Designing a minibinder for a GNAT family N-acetyltransferase

The target is a GNAT family N-acetyltransferase from Alphaproteobacteria.

Target sequence: MSTLIIEKAKLKNLKDLIYLLFEDDLGKDRENMSETSFNNYKKSFIKILNDSNNDIFIMILNDQIIGMMQLTFIPGLSMEGMTRCQIETVRIKKDYRNKGYGSELIKKGIEIAKLNKCGLIQLTSNKERLKAINFYKKLGFLSTHKSFKLDL

Starting binder: DEELERFLREFKRLINEGKPGNQPIEFLLVMDMFEILLKKYGGDAEKAKEDLRRRVEERVKDPKNLKKFRKSLRDGVKAQLNIEKDLENQ

Computed backbone of the complex, before any changes:
Amino acid sequence: MSTLIIEKAKLKNLKDLIYLLFEDDLGKDRENMSETSFNNYKKSFIKILNDSNNDIFIMILNDQIIGMMQLTFIPGLSMEGMTRCQIETVRIKKDYRNKGYGSELIKKGIEIAKLNKCGLIQLTSNKERLKAINFYKKLGFLSTHKSFKLDL
Amino acid sequence: DEELERFLREFKRLINEGKPGNQPIEFLLVMDMFEILLKKYGGDAEKAKEDLRRRVEERVKDPKNLKKFRKSLRDGVKAQLNIEKDLENQ
């Protein structure tokens, strides 16, 4: 009997979220985890938990966290004060990929954005992830803008 | 317990591989194993830490890997206790 739940992450989920982040790390940066670096993840997550415009959602299958996404609600002045929803940090555990769970997670994100009265939902994808472009197009996203990055 | 043994096997596998990308997962495993043992010892951090040290040192023999583990144990215990404190303050 399978149970699939998508809900807001809580502080007790922090280690599971970090597991998901590092599972997708290709191991190229030689990044080490320390007490200090773990505490940086914790401090950032606490800021998110205390921000009414920022939520991390987890996907739970049979009591196991298998995915996450982050939703940010961006109040805008343009478009008569339209609020936008931004999706970031979409992760599905390796063993659960290509089984429709990513699609279910994004569909839930769209639902949540509608419930929060957002006028649009947006995301950026690394141009090197060509499969992701087709995935989002099938879900109704349009690729109409360019994204610029400046490292500080 | 069965969950702890699973974590010990995975930790042994990853630390013996020696890949840089495994180190964050190794650290998180130390935290999870410590958390399990902390519950077993009713919150006695020193007993939990010593039991974890013994279990890993029985399974991991390479001195370089033991040095890495001991650092992760010190730091991971502190990190886990710190998050336990934050959870109590919710």

However plausible they seem, all structures and binding effects here are computed predictions, not measurements.

Problem: Is the M31Q mutant predicted to bind more strongly than the starting design, our first baseline?

Solution: No, it is predicted to be far weaker. In binder helix 2, M31 rests against target K15 and F38, whereas the mutant cannot be placed on the target with confidence. A polar amide probably suits this aromatic ring and lysine stem poorly.

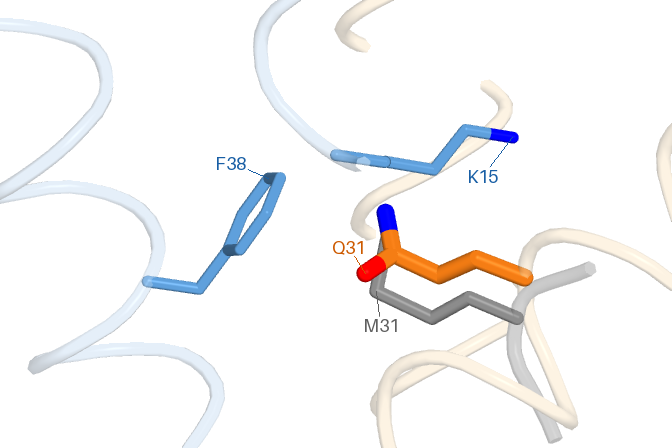
M31Q beside target K15 and F38, with the old side chain gray, the new one orange and target residues blue. Throughout, dashed lines are the polar contacts of just the one model drawn; only those that persist from model to model count as bonds in the text.

Problem: Could E58K boost the binder's predicted affinity?

Solution: Yes, modelled binding improves. Neither glutamate nor lysine at this helix 3 position keeps a contact with the target, so contacts do not explain the gain. The E58K mutant becomes the baseline.

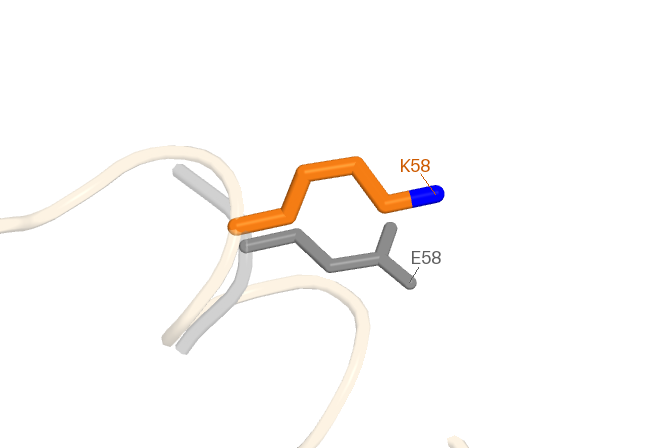
E58K, with no target residue near enough to draw.

Problem: If F27V and L28W were the only differences from the baseline, would predicted binding remain the same?

Solution: No, it is expected to fall sharply. In helix 2, binder F27 lies against target M33 and S34, and binder L28 nestles among target K15, I18, Y19 and F38. The mutant has no reliable bound arrangement. Valine may leave a gap and tryptophan may crowd its neighbours, but their effects cannot be separated.

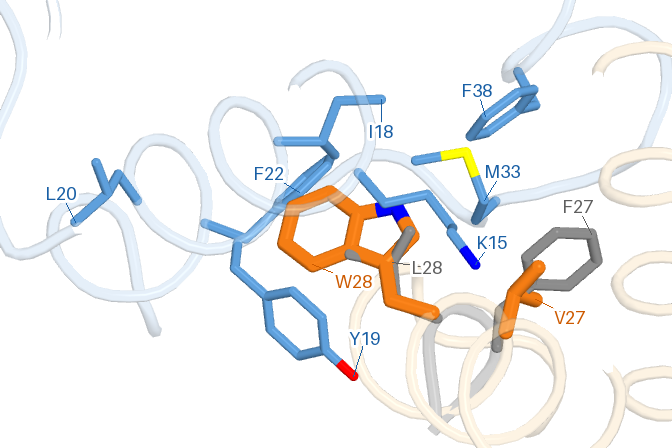
F27V and L28W laid onto the earlier pose, with target K15, I18, Y19, L20, F22, M33 and F38.

Problem: Tell me whether P20E affects predicted binding.

Solution: It doesn't appear to in the prediction. Binder P20, in a loop, has no lasting target contact, and glutamate only grazes target N32. Binder A79 also gains contact with target E35, without evident benefit. The baseline keeps its proline.

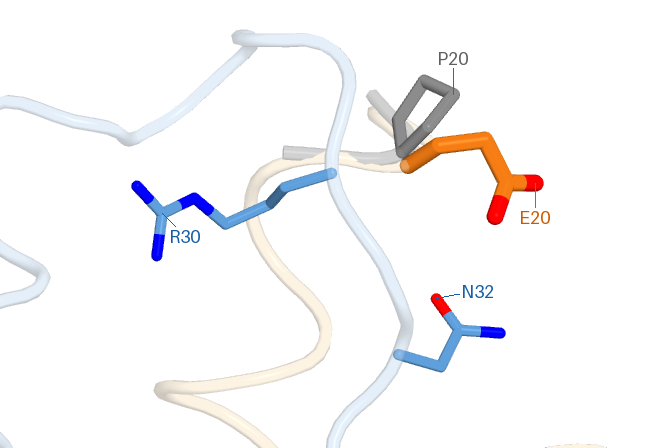
P20E with target R30 and N32.

Problem: I'm worried L87V might wreck predicted binding. Should I be?

Solution: Yes, to a degree: binding is predicted to worsen. Both side chains reach target L11 and K12 from helix 4, while binder I83 shifts from target L14 to L11. The smaller valine may fill this patch less well, and it is not kept.

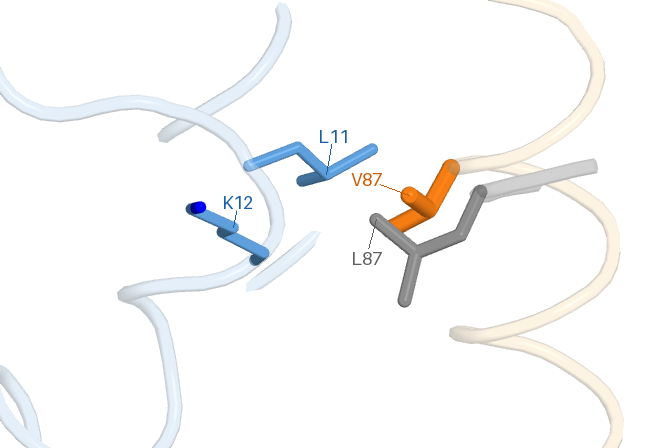
L87V with target L11 and K12.

Problem: Is the I83L mutant a stronger predicted binder than the baseline?

Solution: Yes, it is computed to be stronger. In helix 4, isoleucine touches target L14, F38 and K42, while leucine touches target L11, K15 and F38. Target E35 also gains a contact with binder A79 and a hydrogen bond with binder N82. Moving the side chain's branch away from the backbone may let the helix settle better. I83L joins E58K in the baseline.

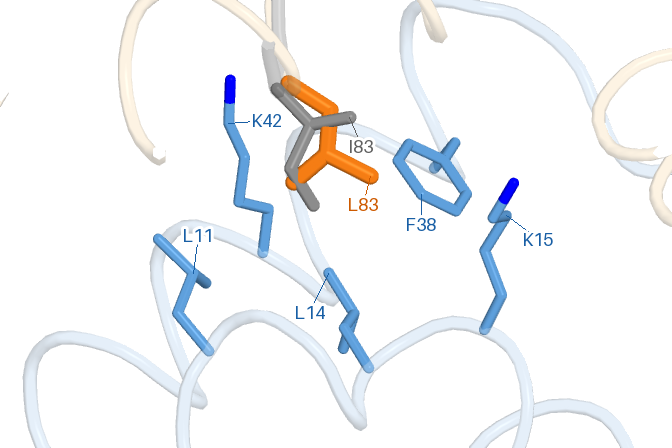
I83L with target L11, L14, K15, F38 and K42.

Problem: Could G21I together with N22G boost modelled affinity?

Solution: No, the pair is predicted to reduce it. Binder loop position 21 trades a faint contact with target L26 for one with target N32. In helix 2, binder G22 makes a backbone hydrogen bond to target M33, where N22 has no steady partner. However, binder Q23 moves to target R30, giving up target N32 and M33 and its hydrogen bond to the latter. That loss may outweigh the new bond, though neither replacement can be blamed alone.

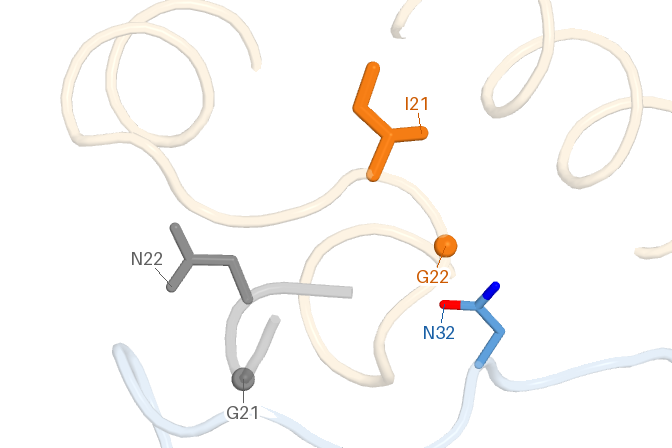
G21I and N22G near target N32, with the old binder laid onto the new pose.

Problem: If L87I were the only difference from the baseline, would computed binding remain the same?

Solution: Yes, it is predicted to stay about level. Isoleucine matches leucine in size and still meets target L11 and K12, which may be why it fares better than valine. Binder A79 and N82 let go of target E35 at no apparent net cost. The baseline is unchanged.

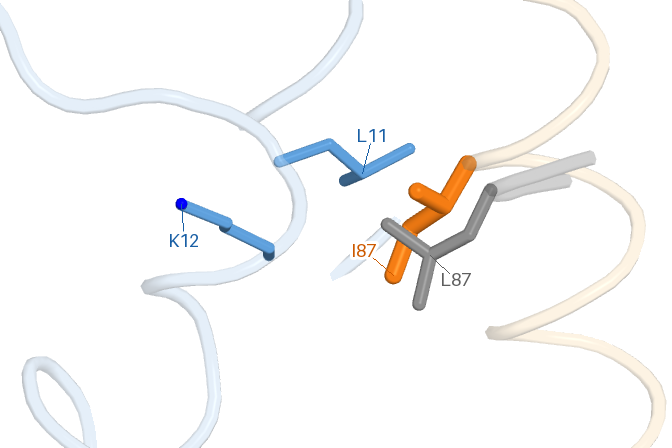
L87I with target L11 and K12.

Problem: Tell me whether N22A combined with L87I affects predicted binding.

Solution: It seems to: modelled binding improves. Binder I87 retains target L11 and K12, and binder A22 brushes target L26. The neighbouring loop now engages: binder P20 and G21 form backbone hydrogen bonds with target G27 and K28 respectively, and P20 also leans on K28. Since L87I alone is neutral, N22A probably makes the difference, perhaps by letting the two backbones approach. Both replacements enter the baseline.

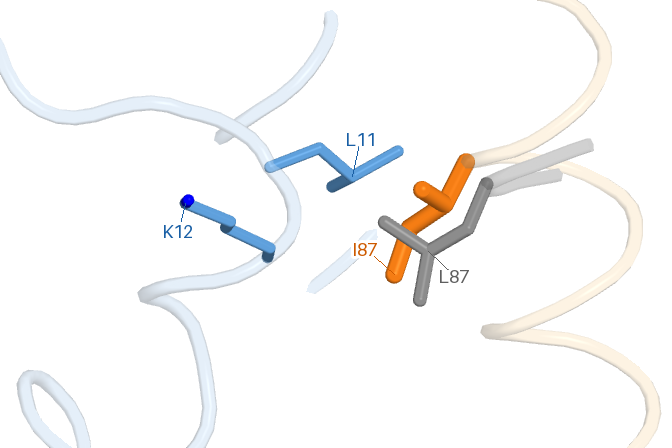
The L87I replacement of this pair, with target L11 and K12.

Problem: Should I worry that A22Y might spoil predicted binding?

Solution: Yes, binding is expected to worsen. Tyrosine loses alanine's light touch on target L26 and finds no stable partner, while binder P20 and G21 release target G27 and K28. The bulky ring may keep the loops from pairing, so alanine stays.

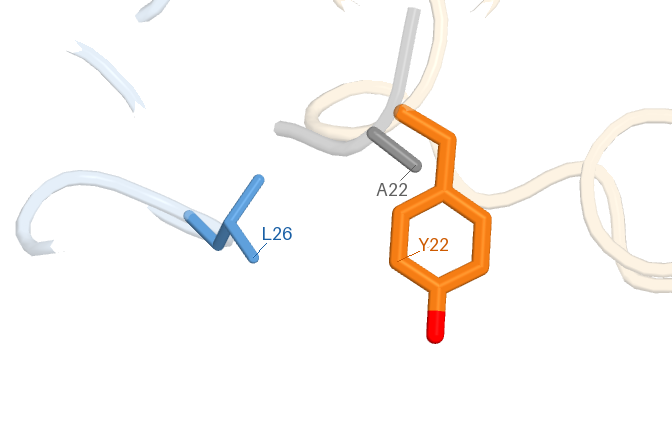
A22Y with target L26.

Problem: Is the mutant carrying L28F and N82L predicted to bind more strongly than the baseline?

Solution: No, its computed binding is much weaker. Binder F28 keeps target K15, I18 and F38 but exchanges target Y19 for M33, and the loop pairing disappears. In helix 4, binder N82 skims target E35, N39 and K42, and leucine skims only E35 and K42. An oversized ring at position 28 would fit the earlier tryptophan result, but neither aromatic replacement is tested alone.

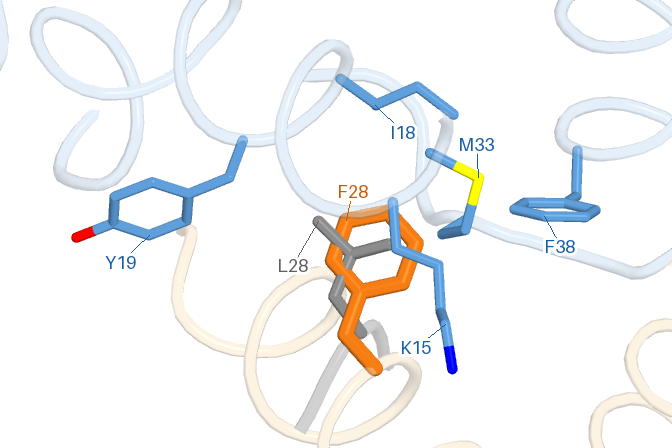
L28F with target K15, I18, Y19, M33 and F38.

Problem: Could M31W raise the predicted affinity?

Solution: No, it is predicted to lower it greatly. Tryptophan still meets target K15 and F38, but binder D32 stops resting against that lysine and binder Q80 loses its hydrogen bond to it. A new hydrogen bond from binder D32 to target Y19 does not compensate. Taken with M31Q, this suggests a site that needs a side chain both nonpolar and slender.

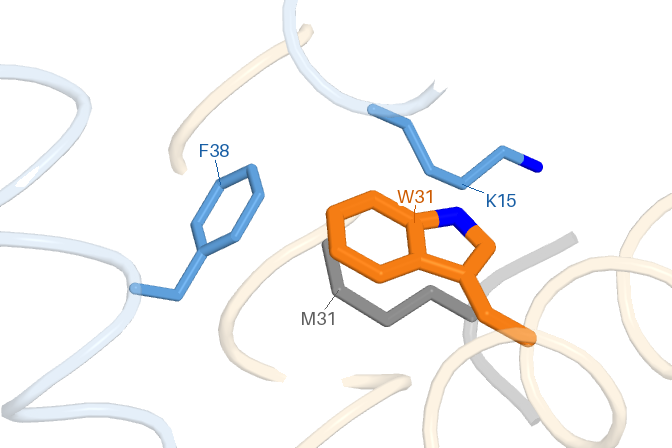
M31W with target K15 and F38.

Problem: If A79L and I87T were the only changes to the baseline, would modelled binding hold steady?

Solution: No, it is expected to decrease. In helix 4, binder L79 adds target E35 to alanine's contact with target F38, and binder K78 gains a salt bridge to that glutamate. However, binder L83 loses target F38 and K42, and binder T87 keeps target K12 but not L11. Crowding at 79, a smaller and more polar residue at 87, or both could be responsible.

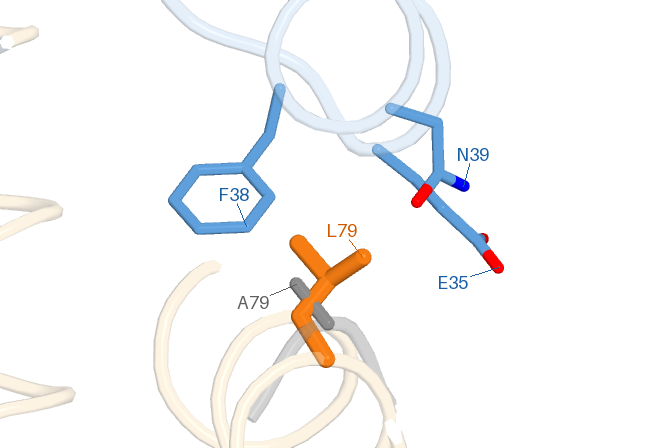
A79L with target E35, F38 and N39.

Problem: Tell me whether I25T affects computed binding.

Solution: It seems to: predicted binding weakens sharply. Binder I25, in helix 2, sits against target Y19 and F22, whereas threonine scarcely reaches F22. Binder L28, L29 and D32 gain hydrogen bonds to target Y19, but the loop pairing is lost. These aromatic rings probably need a larger, more hydrophobic partner than threonine.

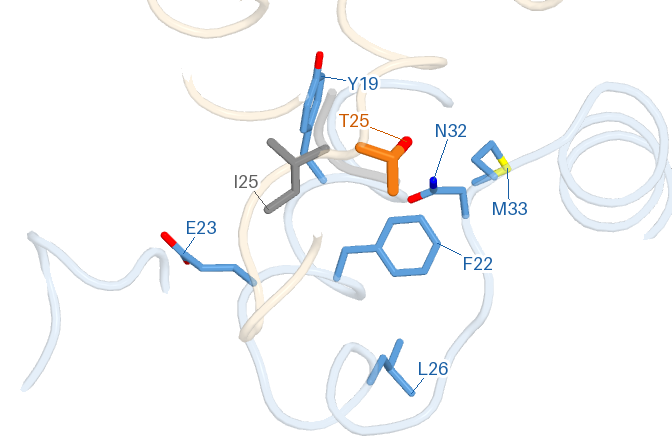
I25T with target Y19, F22, E23, L26, N32 and M33.

Problem: I'm worried Q23V might ruin predicted binding. Should I be?

Solution: Yes, a large loss is predicted. From helix 2, binder Q23 lies along target N32 and M33 and hydrogen bonds to the M33 backbone. Valine retains only the N32 contact, and the loop pairing goes too. Its short, nonpolar side chain cannot replace that hydrogen bond, a likely cause of the loss.

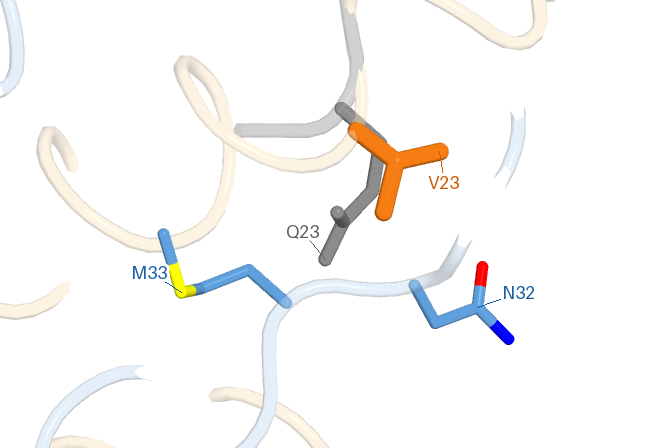
Q23V with target N32 and M33.

Problem: Is the Q23L mutant a stronger modelled binder than the baseline?

Solution: No, it is predicted to be far weaker. Leucine likewise touches only target N32, and binder P20 parts from target G27 and K28. Extra length offers no rescue, which suggests that glutamine's amide matters.

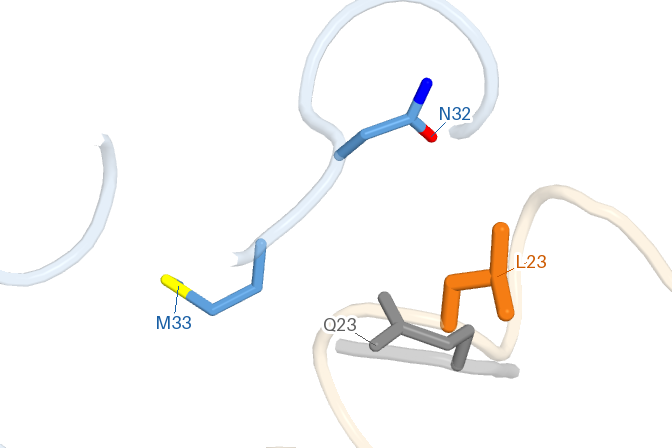
Q23L with target N32 and M33.

Problem: Could Q80W boost the computed affinity?

Solution: No, binding is expected to decline. Binder Q80, in helix 4, hydrogen bonds to target K15. Tryptophan only brushes that lysine, and binder D32 and L83 no longer rest against it. The indole has no oxygen to accept the bond, and its bulk may disturb the neighbours.

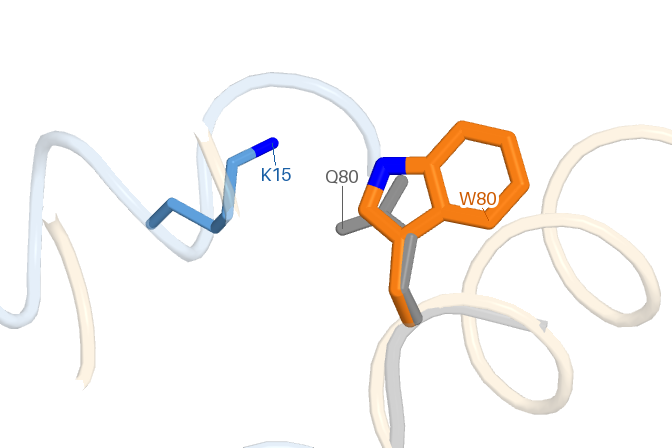
Q80W with target K15.

Problem: If I25R and L83R were the only differences from the baseline, would predicted binding remain the same?

Solution: No, it is computed to drop steeply. Binder R25 loses target Y19 and merely grazes target F22 and E23. Binder R83 trades leucine's contacts with target L11, K15, F38 and K42 for a hydrogen bond to the target K12 backbone, and brings its positive charge near that of K15. The loop pairing also breaks. Both nonpolar sites seem ill suited to arginine, though each one's share is unknown.

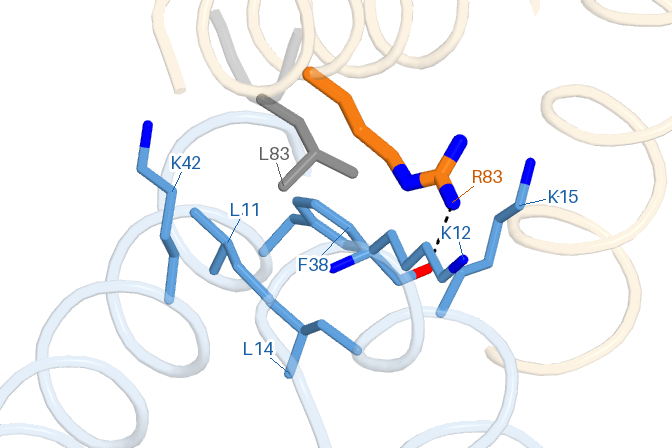
L83R with target L11, K12, L14, K15, F38 and K42.

The best design overall carries N22A, E58K, I83L and L87I. It is predicted to bind far better than the starting design, with a confidently modelled interface.

Final binder: DEELERFLREFKRLINEGKPGAQPIEFLLVMDMFEILLKKYGGDAEKAKEDLRRRVEKRVKDPKNLKKFRKSLRDGVKAQLNLEKDIENQ

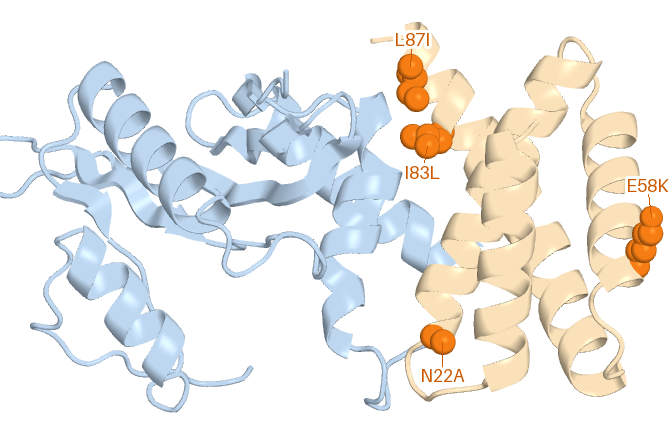
The whole final complex, with the target pale blue, the binder pale orange and side chains that differ from the start as orange spheres.

The predictions favor a binder whose helices 2 and 4 present closely fitted nonpolar side chains. Binder I25 covers target Y19 and F22, while binder L28, M31, A79 and L83 gather around target F38. Leucine is preferred to isoleucine at binder position 83, and either serves at 87.

They also favor polar partners around that core: binder Q23 for the target M33 backbone, binder D32, E35 and Q80 for target K15, and binder D86 for target K42, although these acidic residues are never varied. Alanine at binder position 22 appears to help the adjoining loop pair with target G27 and K28, and lysine at 58 helps for reasons the contacts do not show.

The predictions argue against polar replacements at binder positions 25 and 31, large rings at 22, 31 and 80, nonpolar replacements at 23, and a smaller side chain at 87. Aromatic residues at 28 and arginine at 83 also look unfavorable, on the less certain evidence of paired replacements.